Changing a nanobody at its interface with a HigA antitoxin

The starting design is a nanobody of 112 residues, modelled against a HigA family addiction module antitoxin from Comamonadaceae.

Target: MTALHTPPHPGEVLREYLPVDMSVTEVALRIGVSRQAFSKLLNGKAGVSAEMACRLASALQTRAEFWLSLQQAFDLWQVRQSGLPKVQRLAGLAKQ

Starting nanobody: EVQLVESGGGLVQAGGSLRLSCVASGIPFSDIEMAWYRQPPGNERDWVATIGDQRGAKADSVKGRFTVSRDNAKNTLYLQMNSLEPEDTATYYCWDILRPIWGQGTLVTVSS

In silico complex, binder last:
């Protein structure tokens, strides 16, 4: 509500991290994924998995956690925008 | 205690430039990823730019006009804003990507 914000999809950030003169095909080859899978990520049609985050971290000399944190922020925002379903509190969680 | 303090806002005419600063304390600044968000009057907060180590990404609406940077020795995040437009009028906030910690923001007003 008061802190509502629209985070970028990780692919939007990733496009800015790629070398200016390297094709999507060559990047995908170097990081060991299919061009189609990589293109989906860049276009916001797929998320960053933990494995993809590690590949990007190695290729771009970033932390893997950077890519995963972007994905986490986007996923949580996306769920909150669609309206949270009613969820009942589980009985007995405070028993210890 | 973690604190984020934005500064550098003000009134500027369209076409002008401003440099915003965000000084962080109580956090190992070099180990965190930061972002700039802005909240136009009466609207929700919008993403402006994100910076990991030394490279930044920017929203399409500010591409070519804004540059994000950081100086880890000074625990400071910067946003250089050029070619300002009235639509850039907003309160600008810096933010740790992993933590929902917001400062007070710095107001930028761009007059026509």
């Amino acid at each position: 509500m008061t802190a509502l914000h629209t985070p970028p999809h990780p692919g939007e950030v990733l496009r800015e991290y790629l070398p200016v003169d390297m094709s999507v095909t060559e990047v995908a080859l170097r990081i060991g994924v299919s061009r189609q899978a990589f293109s989906k990520l860049l276009n916001g049609k797929a998320g960053v998995s933990a494995e993809m985050a590690c590949r990007l971290a190695s290729a771009l000399q970033t932390r893997a956690e950077f890519w995963l944190s972007l994905q986490q922020a986007f996923d949580l925002w996306q769920v909150r925008q669609s309206g949270l379903p009613k969820v009942q509190r589980l009985a007995g969680l405070a028993k210890q | 205690e973690v604190q984020l303090v934005e500064s550098g806002g003000g009134l500027v005419q369209a076409g002008g430039s401003l440099r915003l600063s965000c000084v962080a304390s109580g956090i190992p600044f070099s180990d965190i990823e930061m972002a700039w968000y802005r909240q136009p009057p009466g609207n929700e907060r919008d993403w402006v730019a994100t910076i990991g180590d030394q490279r930044g990404a920017k929203a399409d609406s500010v591409k070519g006009r804004f540059t994000v940077s950081r100086d880890n020795a000074k625990n400071t995040l910067y946003l250089q804003m050029n070619s300002l437009e009235p639509e850039d009028t907003a309160t600008y906030y810096c933010w740790d990507i992993l933590r929902p910690i917001w400062g007070q923001g710095t107001l930028v007003t761009v007059s026509s």

Residues are numbered sequentially along each chain, without an antibody numbering scheme. All structures and changes in binding described here are predictions, not measurements.

The nanobody meets the target with both its framework and its loops. Framework residues Y37, E44, R45 and W47 receive the target's N-terminal stretch, from L4 to P8. CDR2 lies along the target helix carrying V13, E16 and Y17, and its R55 extends to the backbone of target L60. In CDR1, E33 forms a salt bridge with target R63 and rests against target F66, while I97 and L98 of CDR3 touch target S69.

Each mutant is built from and compared with the current lead, initially this design. Every change is to the nanobody.

1. What E33D/G52S/R55L does is reduce predicted binding. The mutant shortens the CDR1 acid, adds a small side chain in CDR2 and replaces the arginine that lies against target Y17. Leucine cannot supply that arginine's side-chain hydrogen bond to the backbone of target L60. However, the mutant cannot be placed reliably, and this comparison alone does not separate the three changes.

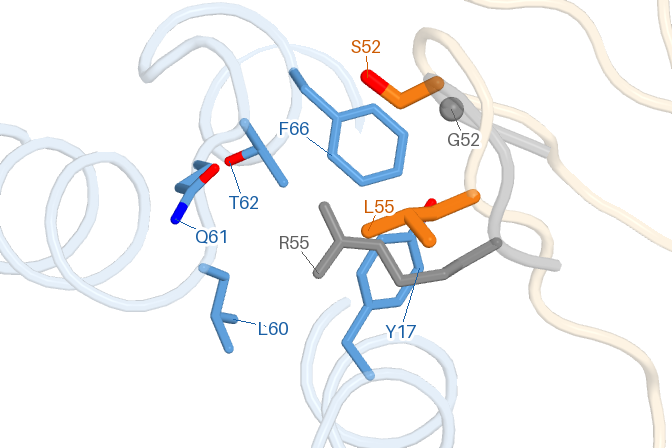
R55L and G52S near target Y17, L60 and F66, with old side chains gray, new ones orange and target residues blue. Only one of the repeated predictions is pictured each time, with dashes for its possible hydrogen bonds; only those that persist from model to model count as bonds in the text.

2. When G56L is applied, contact with the target is expected to weaken. This CDR2 glycine only grazes target E16, and the mutant has no dependable model of its complex. Glycine permits backbone angles that leucine disfavors, so the change may distort the loop beside R55.

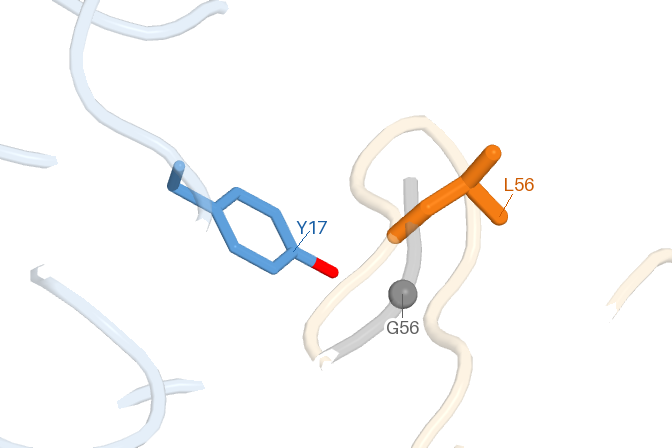
G56L, laid onto the earlier design's pose, near target Y17.

3. Versus the current lead, the A57K mutant is predicted to be much the weaker binder. A57 of CDR2 sits against target V13 and E16. Although a lysine might seem a natural partner for the glutamate, no convincing arrangement emerges. The likely difficulty is fitting a long side chain where a methyl group already meets the helix.

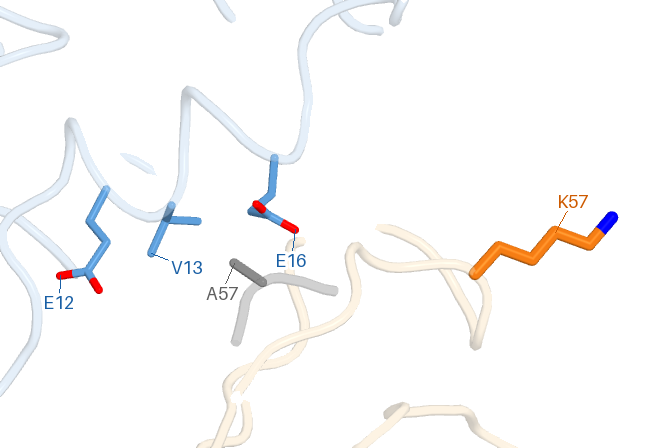
A57K, laid onto the earlier design's pose, beside target E12, V13 and E16.

4. Per the model, R55M severely impairs recognition of the target. Methionine is long and flexible, but it lacks arginine's charge and cannot donate a side-chain hydrogen bond to target L60. The mutant's position is uncertain, so the importance of that polar tip is an inference.

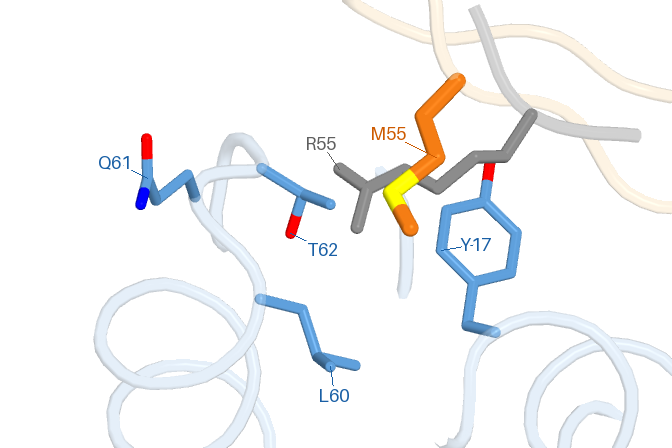
R55M beside target Y17, L60, Q61 and T62.

5. The E33D/G52S/L98I mutant is predicted to be a stronger binder than the current lead, and takes its place. D33 keeps the salt bridge to target R63 and the contact with F66. S52 retains the backbone hydrogen bond to target Y17 and now also nestles against Y17 and F66, plausibly filling space that glycine left empty. In CDR3, residue 98 moves from target S69 to E65.

Elsewhere, nanobody Y37 reaches target P7, E44 hydrogen-bonds to target T6 and R55 settles against target L60, while W95 leaves target H5. No single change can be credited. Since mutant 1 also contains E33D/G52S, its R55L now looks the likely liability, although it lacks L98I too.

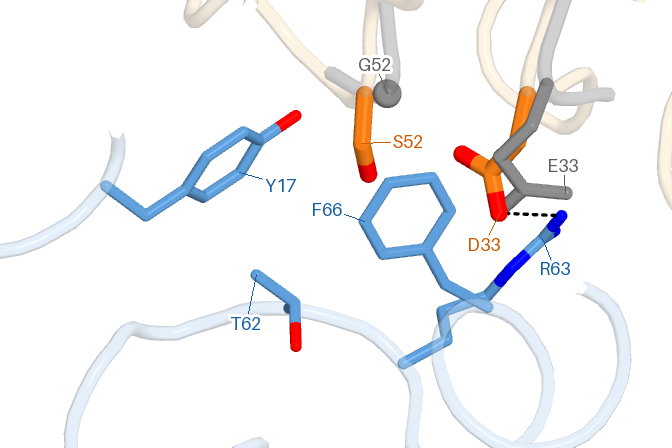
E33D and G52S among target Y17, T62, R63 and F66.

6. What D33F does is lower the computed binding. The ring lies against target R63, E65 and F66, but the salt bridge is gone. The nanobody also loses hydrogen bonds from D31 to target R63, from E44 to target T6, and between the backbones of R45 and target L4. Nonpolar contact apparently does not compensate for removing the arginine's acidic partner.

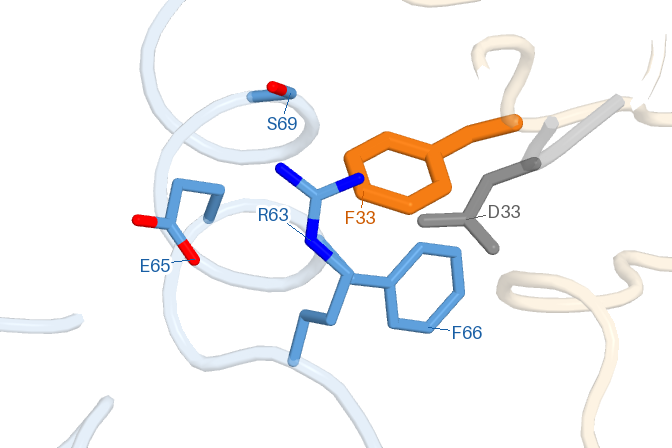
D33F beside target R63, E65, F66 and S69.

7. When R55K is applied, the predicted hold on the target weakens. Lysine preserves the charge, the contacts with target Y17 and the hydrogen bond to the L60 backbone, but no longer lies against L60. Framework contacts also slip, between E44 and target L4 and between W47 and target T6, and nanobody D60 trades one acidic neighbor, target E12, for another, E16. Arginine's longer reach and flat guanidinium group seem to matter beyond charge alone.

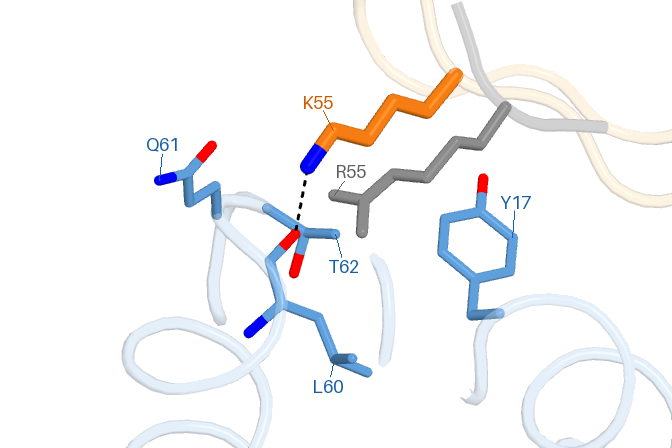
R55K beside target Y17, L60, Q61 and T62.

8. Versus the current lead, the A57F mutant is expected to bind far less well. It has no trustworthy placement against target V13 and E16. A charged chain and an aromatic ring have now fared alike here, which points to size as their shared problem.

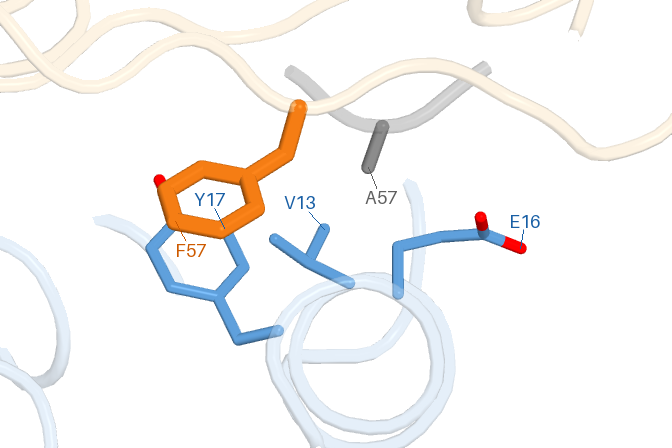
A57F beside target V13, E16 and Y17.

9. Per the model, I32L/D33S/R55G greatly impairs recognition. I32 in CDR1 only brushes target R63, but the other changes remove both the acid paired with R63 and the side chain spanning target Y17 and L60. The complex is too uncertain to apportion blame, though the losses at 33 and 55 agree with the earlier single changes.

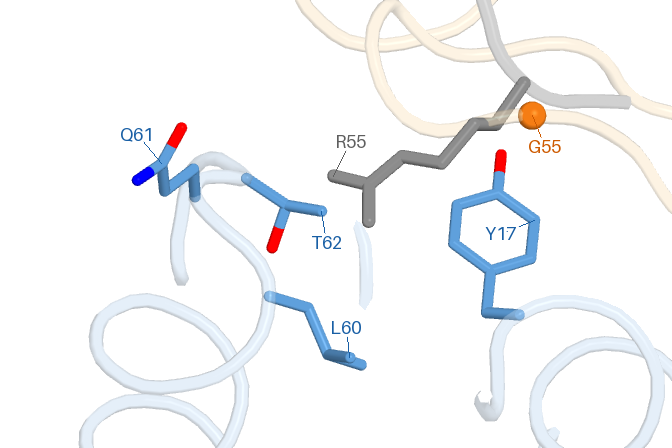
R55G, laid onto the earlier design's pose, near target Y17, L60, Q61 and T62.

10. The R55Y mutant is a much weaker predicted binder than the current lead. Tyrosine offers a flat surface and a hydrogen-bond donor, yet the mutant finds no well-defined position. A rigid, neutral ring probably cannot follow arginine's path past target Y17 to the L60 backbone.

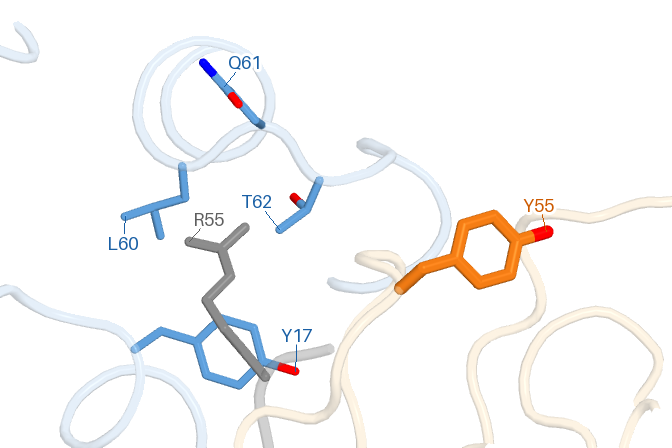
R55Y, laid onto the earlier design's pose, near target Y17, L60, Q61 and T62.

11. What I97L does is leave predicted binding about as it was. In the current lead, this CDR3 residue lies against target F66, S69 and L70, and leucine covers the same patch. Contacts between nanobody R55 and target L60, and nanobody I98 and target E65, drop out without evident cost. The site appears to accept either isomer, and the lead is unchanged.

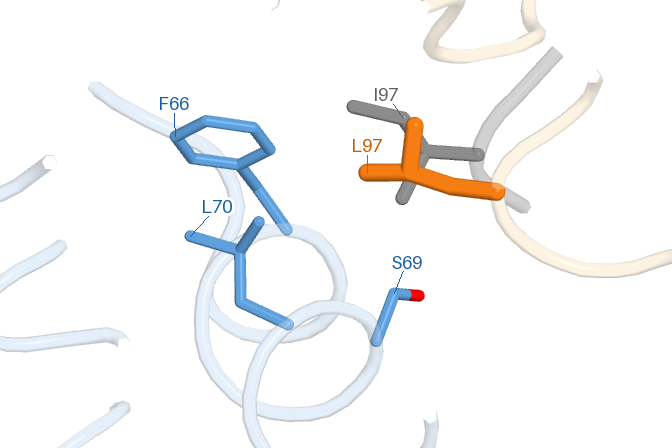
I97L beside target F66, S69 and L70.

12. When R55W is applied, contact with the target should weaken sharply, according to the model. No reliable complex is obtained. Like tyrosine, tryptophan is broad, stiff and uncharged, and its ring NH is presumably a poor substitute for arginine's tip at the backbone of target L60.

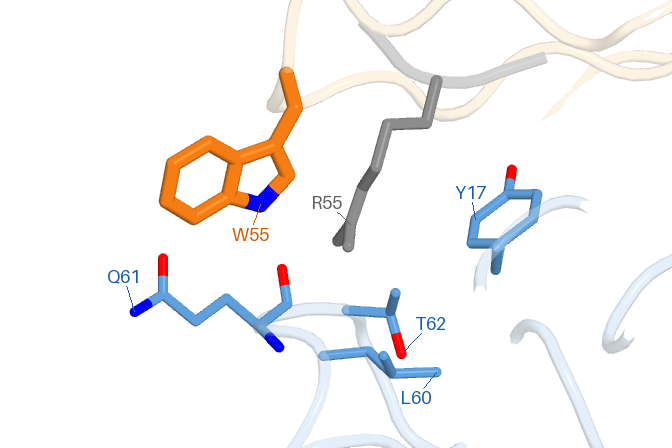
R55W, laid onto the earlier design's pose, near target Y17, L60, Q61 and T62.

13. Versus the current lead, the I97V mutant is probably the stronger binder, and it is carried forward. Valine is one methylene smaller and touches target F66, S69 and L70 only lightly, so added contact does not explain the gain. With leucine equivalent to isoleucine, one possibility is that a smaller residue lets CDR3 sit more comfortably against this helix.

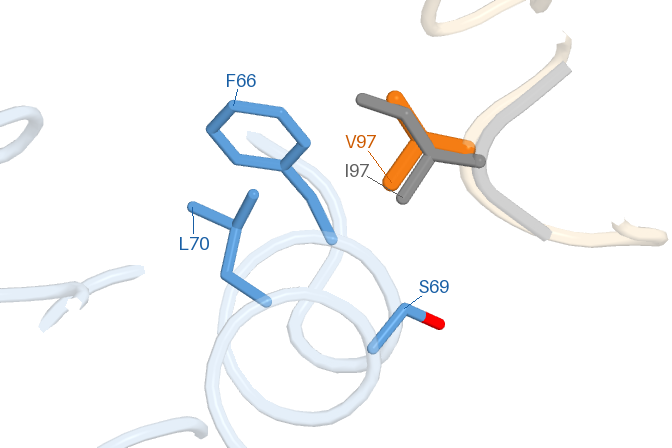
I97V beside target F66, S69 and L70.

14. Per the model, A59K probably impairs recognition. This CDR2 position lies at the edge of the interface, just within reach of target E12. Lysine remains equally peripheral and forms no salt bridge, while framework R45 loses its contact with target A3. The local contacts do not account for the decline, but they show that a nearby opposite charge does not guarantee an ion pair.

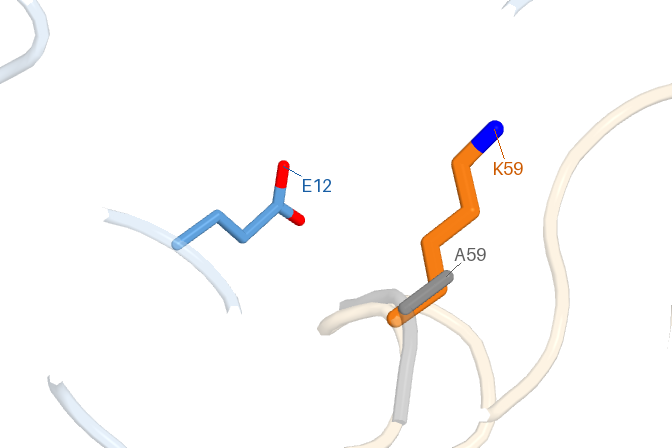
A59K near target E12.

15. The R55M mutant, this time made in the lead containing V97, is again predicted to be a far weaker binder. Here the complex can be inspected. Methionine keeps the backbone hydrogen bond to target Y17 and still lies against its ring, but loses all contact with target L60, including the hydrogen bond. Lysine keeps that bond and suffers less, supporting the inference that the link to L60 is valuable.

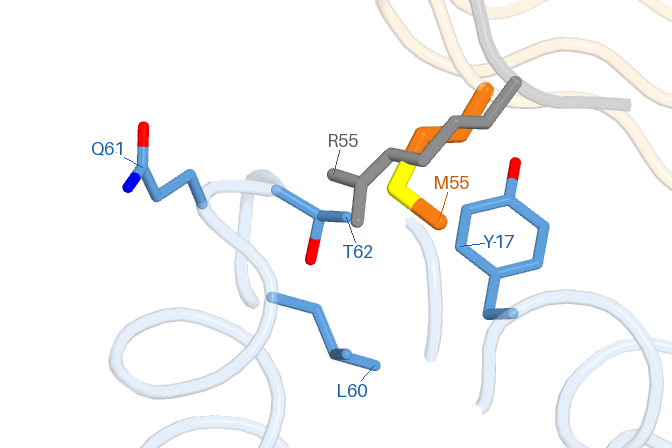
R55M beside target Y17, L60, Q61 and T62.

16. What I51L does is leave computed binding essentially unchanged, so the current lead stays. Either side chain at this CDR2 position makes only glancing contact with target Y17. In CDR3, V97 draws closer to target L70 and I98 to target F66, without a clear benefit.

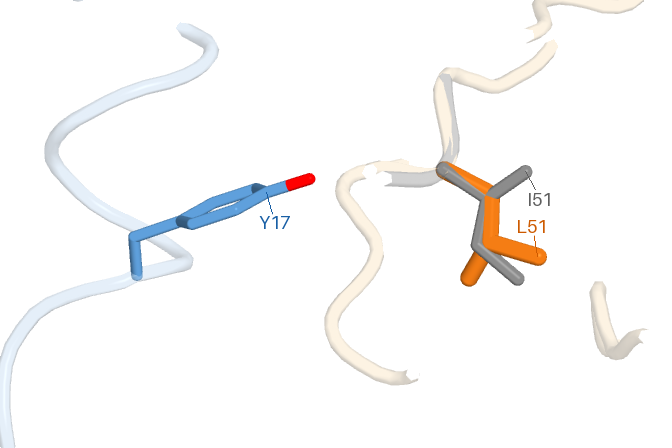
I51L near target Y17.

17. When I51R is applied, contact with the target is predicted to strengthen, and the mutant becomes the current lead. The arginine itself scarcely meets target Y17. Its neighbor S52, however, gains a side-chain hydrogen bond to Y17 while giving up contact with target F66. V97 and I98 make the same gains as with I51L, so these are unlikely to explain the difference. The effect may be indirect, through the positioning of S52.

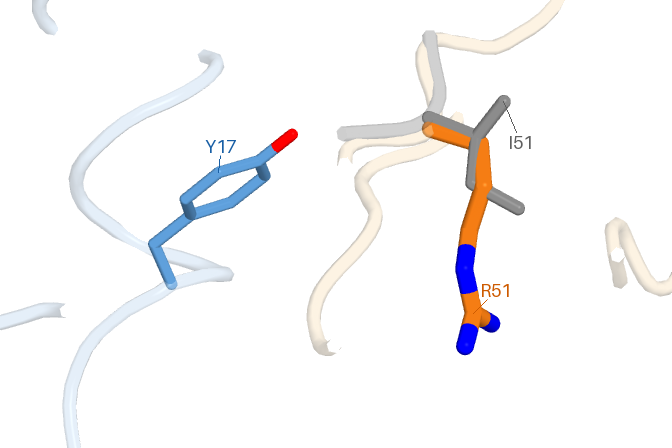
I51R near target Y17.

18. Versus the current lead, the A59G mutant is expected to be far weaker in binding. Alanine hardly touches target E12, yet without its methyl group the nanobody can no longer be placed with confidence. Lost contact is an unlikely explanation. Since lysine is also unfavorable, alanine may support the local conformation, being less flexible than glycine and less bulky than lysine.

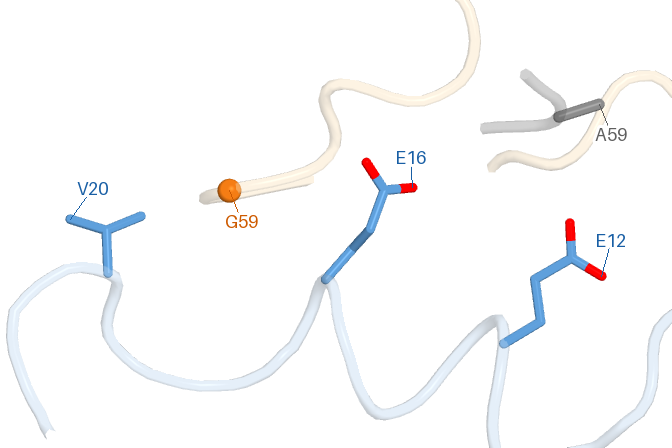
A59G, laid onto the earlier design's pose, near target E12, E16 and V20.

The best design overall is mutant 17, which differs from the start by E33D/I51R/G52S/I97V/L98I. It is predicted to bind far better than the starting nanobody, with moderate confidence in the modelled interface.

Final nanobody: EVQLVESGGGLVQAGGSLRLSCVASGIPFSDIDMAWYRQPPGNERDWVATRSDQRGAKADSVKGRFTVSRDNAKNTLYLQMNSLEPEDTATYYCWDVIRPIWGQGTLVTVSS

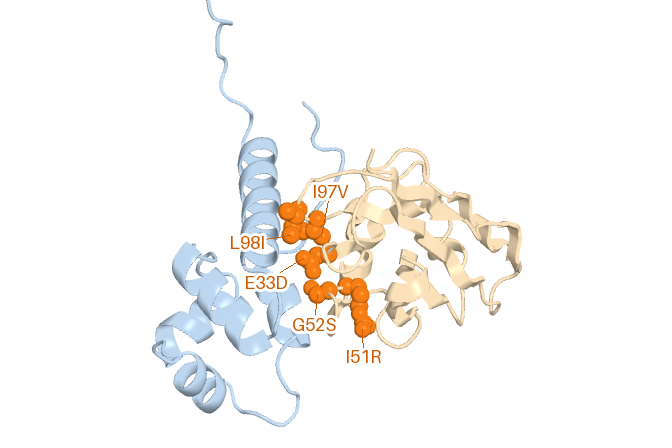
The whole final complex, with the target pale blue, the nanobody pale orange and side chains that differ from the start as orange spheres.

Against this target, the predictions favor a binder that engages Y17, L60 and R63 with specific polar groups and fits closely along the neighboring helices. The clearest preference is for arginine at nanobody position 55, lying across target Y17 and hydrogen-bonding to the L60 backbone. Every replacement tried is unfavorable, even lysine. Position 33 favors an acid to pair with target R63. Serine at 52 hydrogen-bonds to target Y17 in the best design, though its contribution is never isolated, and arginine at 51 appears to help indirectly.

Elsewhere the predictions favor small side chains: glycine at 56, alanine at 57 against target V13 and E16, alanine at 59, and valine at 97 beside target F66 and L70. Isoleucine at 98 lies against target E65 and F66, but is not tested alone. The unchanged framework residues Y37, E44, R45 and W47 continue to hold the target's N-terminal stretch. The changes to avoid are bulk at 56 or 57, lysine at 57 or 59 despite the nearby target glutamates, glycine at 59, and loss of the acid at 33 or the arginine at 55.